Reshaping an antibody Fv against a glycoside hydrolase family 13 domain

The target, from an Actinomycetes protein containing a glycoside hydrolase family 13 N-terminal domain: MSDTRPGDPYLLGATWDGQGTNFAVYSSAGAYGGEVVLYLFDDNGRETRVPLAVDCDIWHARVPDVGPGQRYGFRASGPYD

The starting antibody Fv: VH: QVQLQESGPGLVAPSQSLSITCTVSGFSETYHSVNWVRQPPGKGLEWLGMINYYGYTSYNSALKSRLSISKDNSKSQVFLKMNSLHTDDTARYYCARSKYYYFAYWGQGTTLTVSS VL: DIVLTQSPASLSASVGETVTITCRASGNIYYLLAWYQQKQGKSPQLLVYSVDNLADGVPSRFSGSGSGTQYSLKINSLQPEDFGSYYCQHVDDYSRTFGGGTKLEIK

This is the structural model for those sequences.
Amino acid sequence: MSDTRPGDPYLLGATWDGQGTNFAVYSSAGAYGGEVVLYLFDDNGRETRVPLAVDCDIWHARVPDVGPGQRYGFRASGPYD
Amino acid sequence: QVQLQESGPGLVAPSQSLSITCTVSGFSETYHSVNWVRQPPGKGLEWLGMINYYGYTSYNSALKSRLSISKDNSKSQVFLKMNSLHTDDTARYYCARSKYYYFAYWGQGTTLTVSS
Amino acid sequence: DIVLTQSPASLSASVGETVTITCRASGNIYYLLAWYQQKQGKSPQLLVYSVDNLADGVPSRFSGSGSGTQYSLKINSLQPEDFGSYYCQHVDDYSRTFGGGTKLEIK
Repeated sequence: MSDTRPGDPYLLGATWDGQGTNFAVYSSAGAYGGEVVLYLFDDNGRETRVPLAVDCDIWHARVPDVGPGQRYGFRASGPYD
Repeated sequence: QVQLQESGPGLVAPSQSLSITCTVSGFSETYHSVNWVRQPPGKGLEWLGMINYYGYTSYNSALKSRLSISKDNSKSQVFLKMNSLHTDDTARYYCARSKYYYFAYWGQGTTLTVSS
Repeated sequence: DIVLTQSPASLSASVGETVTITCRASGNIYYLLAWYQQKQGKSPQLLVYSVDNLADGVPSRFSGSGSGTQYSLKINSLQPEDFGSYYCQHVDDYSRTFGGGTKLEIK
């Protein structure tokens, strides 16, 4: 919560604006007590986890200094998957 | 292996301009930003500005009117220009390469002395 | 622009002690905080990123914490190689702000 930088939840997907990237994805994982986490991957496959804020099932964050060509993914967690 | 090395004039007179070059070597990814940081003798770190891979720049607001950062991707070089130098600009100047929002790679720095 | 206030400005401690350095931000900086160590005559080195993640090769006696506007770097069981200066840093879209630094001297 306080450890995330909220994005714009209305810009679904990954949106670059020259200074950073907005990430937003829809997921109902919160209804099951789960969460969604953004992962950023470097050329060596190392992961950086970015926690997301949530508004109405849209999980979002803004990440400075990330742009086109950055590999990323979202992972949802919950009791069952 | 990412490496950065600064080169500059060493000594410059007041009111003149500074040009420092950061040469980046090593082949990993091209998505990083290059940042300029200076440190006056015995004092702390001061961020000056940055340029990302796509050419977008941002600058320390207190120094913005005197700074210009540019690059030459074909030579893997980033340039810092600072105009209207005064003795308070005496410092060690570093370039650093950021990934995401932290500076993982730093050059050794080059000292600039502004003196008559 | 965010202003970072580090305290203390200087600190003396003995080998084996535990110390805590603080960094207070003038506004919420979320996860976007890093710590750097600078030994005398050397370039700064990344120590902690995203508040509490240790950079590669950093001993586990270092730890970061905090949220909102208050952040800390803790060094357990100080070693002789830990003396030097420590800087917190905030990064956002258009600024990269360093704290004023903390000089750690070991006695």

The site spans target strands carrying W16, L40, T48, R46 and R62, and loops carrying R5, D43 and D65. VH meets the acidic D42, D43 and D65, while VL faces the arginines and the target's N-terminal stretch. Antibody residues are marked VH or VL and numbered sequentially along each chain; unmarked residues are the target's. All structures and binding outcomes here come from computation, and none has been measured. Each variant is built on and compared with the template, the best design so far.

What does VH E29->W do in CDR-H1? The variant is predicted to bind worse. The glutamate lies against D43 and makes a backbone hydrogen bond to it, despite their like charges. Tryptophan removes that repulsion but may be too bulky, and the model cannot place the variant reliably.

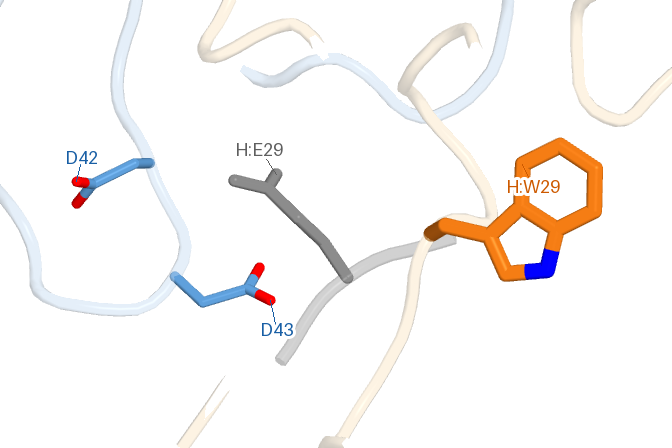
VH E29->W overlaid on the template's pose near D42 and D43, with the old side chain gray, the new one orange and target residues blue. These views use one predicted model apiece and draw its polar contacts as dashes; the text follows the consensus of the predictions, so the two can differ.

How does VL D93->S fare in CDR-L3? It ranks worse. The aspartate forms salt bridges with R5 and R62, which neutral serine cannot do. No dependable pose emerges, suggesting that this basic patch needs a negative partner.

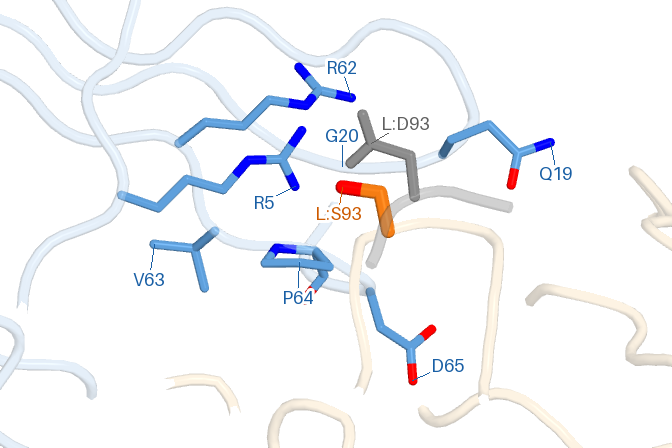
VL D93->S overlaid on the template's pose near R5 and R62.

And VH Y53->F, in CDR-H2? The modelled interaction gets stronger, and this becomes the template. The substitution removes only a hydroxyl. Neither residue touches the target consistently, so the contacts do not explain the gain.

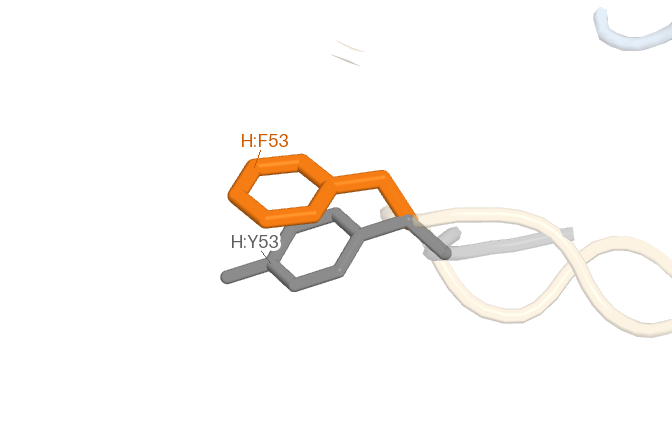
VH Y53->F, with no target residue close enough to draw.

What happens when VH S33->G joins VL D93->Y? The pair is predicted to bind far worse, with no trustworthy pose. Glycine lacks the hydroxyl that bonds to D65, and tyrosine lacks the charge that pairs with R5 and R62. The latter echoes the earlier serine variant, though either substitution could contribute.

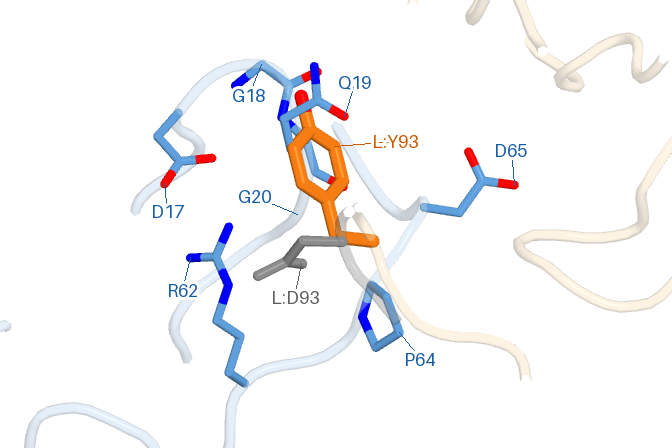
VL D93->Y overlaid on the template's pose near Q19 and R62.

What about VH Y56->F with VL Y31->D? This ranks far worse, and its placement is uncertain. In the template, VH Y56 rests on W16 and G18, and VL Y31 on P51. Phenylalanine keeps a ring whereas aspartate puts a charge by a nonpolar proline, making the VL change the likelier, but unproven, cause.

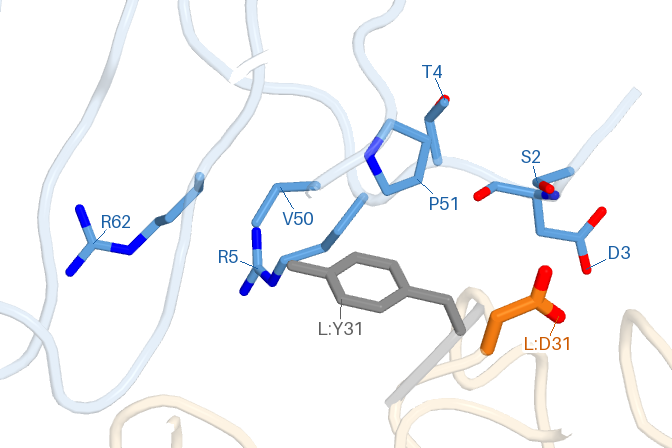
VL Y31->D overlaid on the template's pose near D3, V50 and P51.

How do VH Y56->I, K99->N and Y100->H perform with VL Y49->L? Together they are expected to enhance affinity, and all enter the template. VH I56 keeps the packing on W16 and G18. VH N99 gives up lysine's salt bridge to D42 but also ends its unfavorable approach to R46. VH H100 still covers L40 and T48 and now meets V66, though it loses tyrosine's backbone bonds to L40 and D42.

In the framework, VL L49 packs against T48, which tyrosine only grazed. Elsewhere, VH R97 gains a salt bridge to D43 and VH Y102 a hydrogen bond to T48. No single substitution can be given the credit.

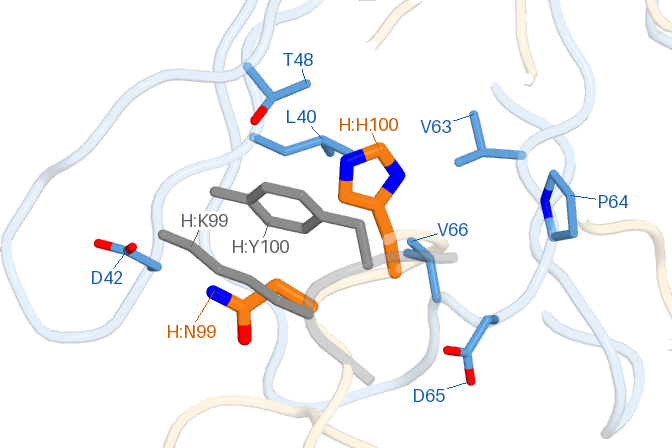
VH Y100->H and K99->N near L40, D42, T48 and V66.

What comes of VL L32->D in CDR-L1? The modelled interaction gets much weaker, and no clear binding mode remains. Leucine makes a nonpolar contact with P64. Aspartate would probably have to shed water there with little in return.

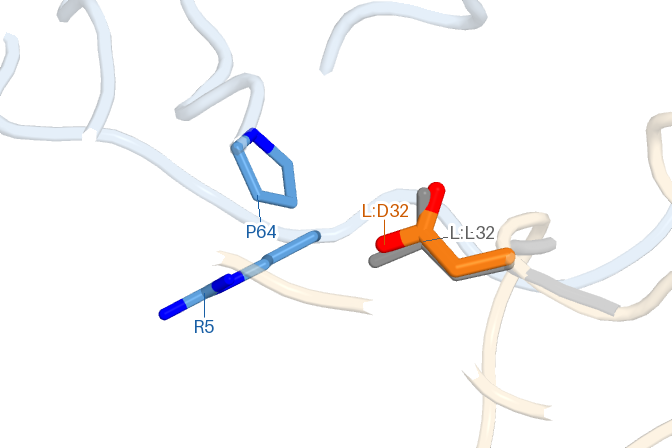
VL L32->D overlaid on the template's pose near R5 and P64.

How about VH S28->L, Y31->F and S33->Y, plus VL Y31->R? The variant is far inferior by the score and cannot be placed with confidence. The serines had hydrogen-bonded to D43 and D65, respectively. VH Y31 had lain along the loop from D65 to Q70, and VL Y31 against V50 and P51. Crowding where small polar residues sat is one plausible cause among several.

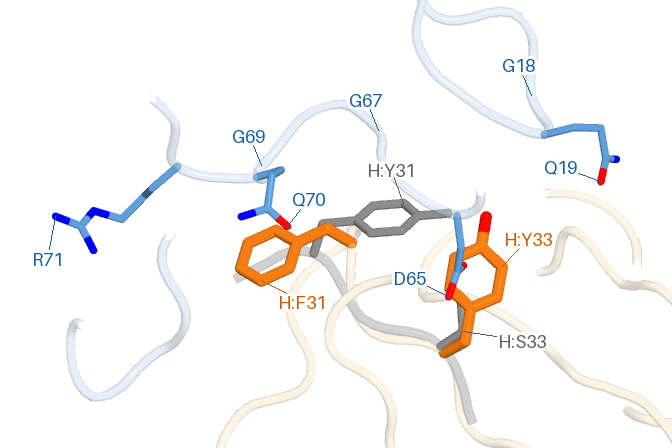
VH Y31->F and S33->Y overlaid on the template's pose near D65, G69 and Q70.

Where does VL Y30->L lead? It is predicted to bind far worse. Tyrosine spreads over T4, R5 and P6, while leucine reaches only T4. Some contacts appear elsewhere, but VH loses hydrogen bonds to D43 and P68. A broad side chain seems to help seat the whole Fv.

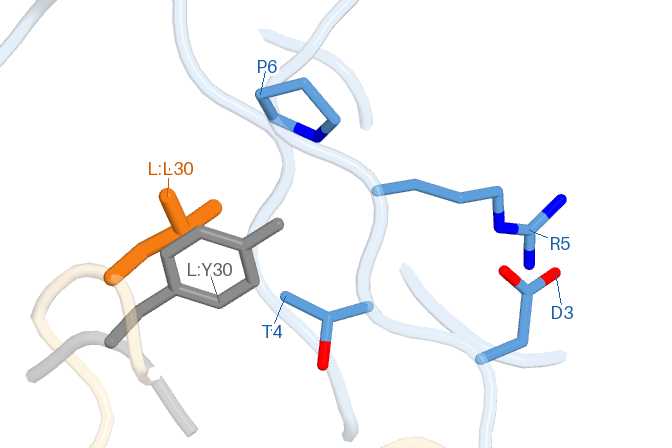
VL Y30->L near T4, R5 and P6.

What if VH S28->T and S58->G accompany VL Y30->V and L49->V? The combination ranks far worse. VH T28 still bonds to D43, VL V49 still meets T48, and VH G58 forfeits only a glancing contact with Q19. VL V30, however, leaves T4, R5 and P6 for D3. Given the leucine result, losing that ring is the leading suspect.

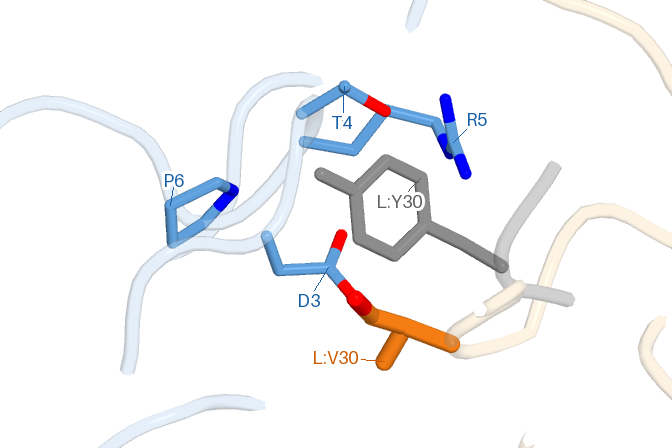
VL Y30->V near D3, T4, R5 and P6.

What is the effect of VH R97->L in CDR-H3? It is expected to reduce affinity sharply. Arginine pairs with D43, whereas leucine finds no lasting partner. VH contacts with W16, P68 and Q70 also disappear, so the salt bridge may steady the domain's position.

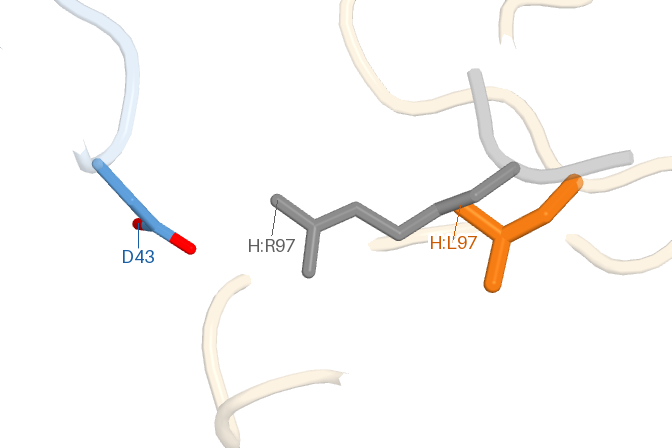
VH R97->L near D43.

How does VH Y31->V combine with VL Y30->F, Y31->W and Y94->K? The modelled interaction gets far weaker, leaving no reliable pose. These tyrosines had covered, in order, the D65 loop, T4 to P6, V50 and P51, and Q19. Keeping rings in VL CDR-L1 does not suffice here, and the individual effects cannot be separated.

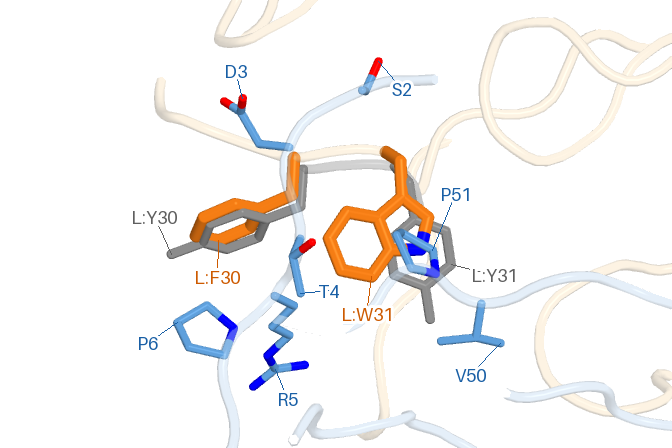
VL Y31->W and Y30->F overlaid on the template's pose near T4, R5, V50 and P51.

What follows from VH S98->N and H100->S with VL S50->K and L54->F? The result ranks far worse, and its pose is unresolved. VH S98 had bonded to D65, and VH H100 had covered L40, T48 and V66, a surface probably too wide for serine. The VL residues had only brushed the target, although the new lysine could be repelled by R49.

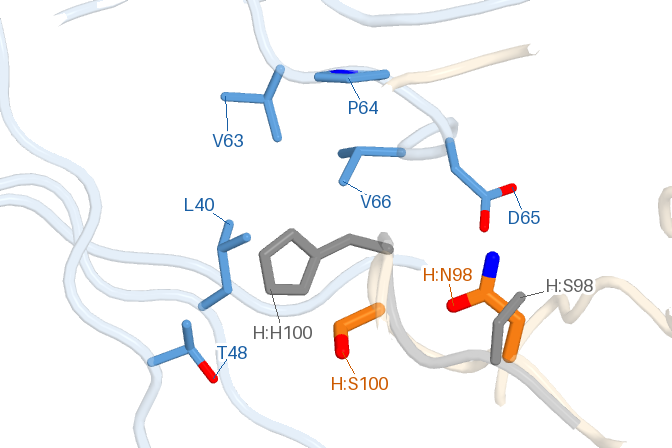
VH H100->S and S98->N overlaid on the template's pose near L40, T48 and D65.

And VH Y102->N paired with VL N53->Q? This is predicted to bind better and becomes the template. VH N102 gives up tyrosine's hydrogen bond to T48. VL Q53, one methylene longer than asparagine, now lies against R49 and bonds to its backbone. Elsewhere, VL Y31 gains R5 and R62, VL V91 gains P64, and VL Y30 loses P6. The extra reach plausibly helps, but is not tested alone.

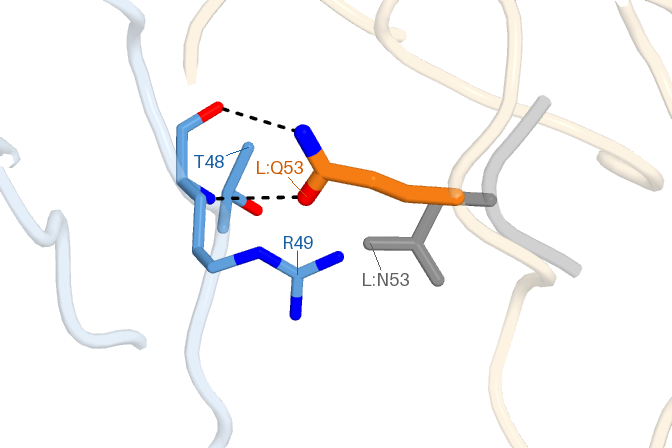
VL N53->Q near T48 and R49.

What do VH E29->N, R97->Y and S98->Y do alongside VL Y30->D? They are expected to reduce affinity greatly, and the model settles on no convincing pose. VH E29 was by now peripheral, but the others had held D43, D65, and T4 and R5, respectively. The outcome fits the earlier losses at VH R97 and VL Y30.

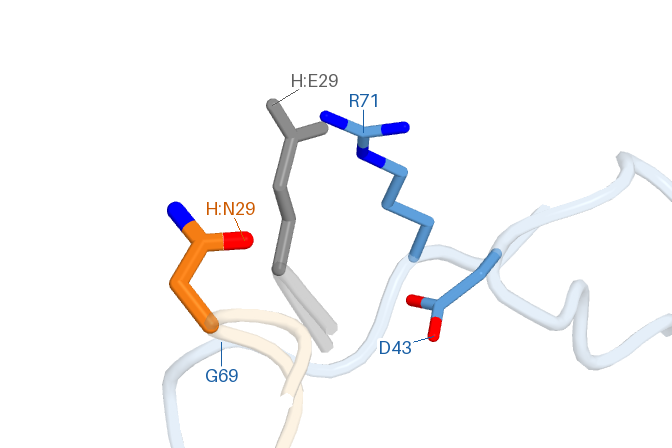
VH E29->N overlaid on the template's pose near D43, G69 and R71.

How do VH F27->P and VL I29->V compare? They rank about the same, so the template stays. Proline sits more closely against D43, and neither residue at VL 29 engages the target steadily. VH S28 loses its bond to D43 while VH Y105 gains one to N44, perhaps an even trade.

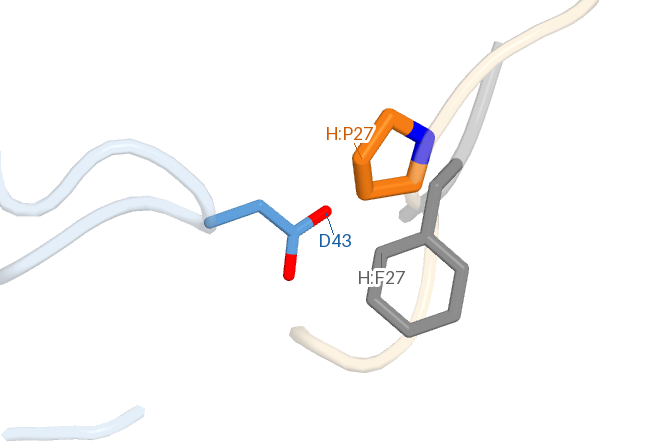
VH F27->P near D43.

What of VH Y105->N with VL V91->A? The variant is inferior by the score. Asparagine loses tyrosine's light touch on D42 and N44, and alanine no longer reaches P64. CDR-H3 also rearranges its contacts, gaining bonds to Q70 and P64 but dropping those from VH S98 to D65 and VH H100 to T48. The smaller residues may leave that loop less supported.

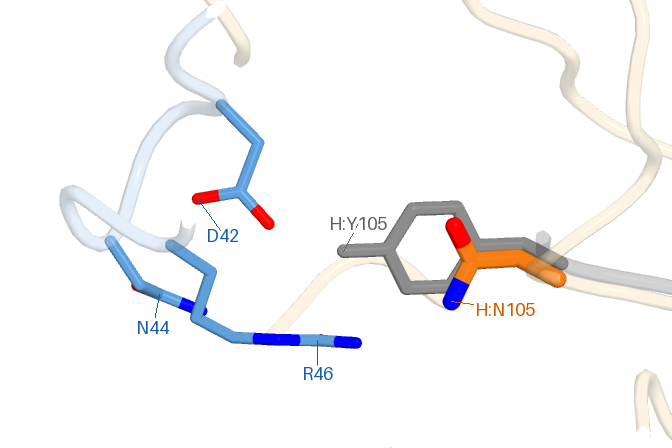
VH Y105->N near D42, N44 and R46.

What happens with VH Y31->I, Y54->I, R97->G and Y101->F? The variant is predicted to bind far worse. VH I31 lets go of the D65 loop, VH I54 keeps W16 but loses P68, and VH G97 cannot pair with D43. VH F101 adds contacts with T48, V50 and D65, apparently too little to compensate.

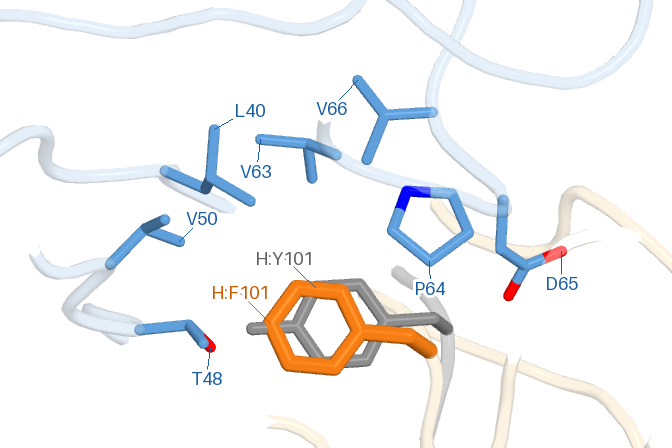
VH Y101->F near T48, V50, V63 and D65.

The best design overall carries VH Y53->F, Y56->I, K99->N, Y100->H and Y102->N, with VL Y49->L and N53->Q. It ranks far better than the start and has a confidently predicted interface.

Its sequence: VH: QVQLQESGPGLVAPSQSLSITCTVSGFSETYHSVNWVRQPPGKGLEWLGMINFYGITSYNSALKSRLSISKDNSKSQVFLKMNSLHTDDTARYYCARSNHYNFAYWGQGTTLTVSS VL: DIVLTQSPASLSASVGETVTITCRASGNIYYLLAWYQQKQGKSPQLLVLSVDQLADGVPSRFSGSGSGTQYSLKINSLQPEDFGSYYCQHVDDYSRTFGGGTKLEIK

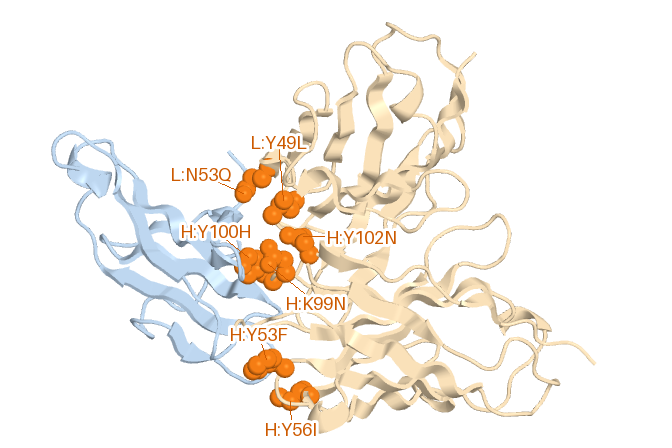
The final complex, with the target pale blue, the Fv pale orange and side chains that differ from the start as orange spheres.

The predictions favor matched charges and well-fitted packing. Single substitutions give the clearest evidence: an acid at VL 93 for R5 and R62, arginine at VH 97 for D43, tyrosine at VL 30 over T4 and R5, and a nonpolar residue at VL 32 against P64.

Combined variants suggest, less firmly, keeping tyrosine at VH 31, VH 54 and VL 31, and small hydroxyl residues at VH 33 and VH 98 for D65. They also favor histidine at VH 100 over L40 and T48, compact hydrophobic residues at VH 56 and VL 49, and glutamine at VL 53 reaching R49. The modelled results argue against neutralizing the key charges, placing acids against the prolines, crowding the serine positions, or shrinking the tyrosines that lie along the target's loops.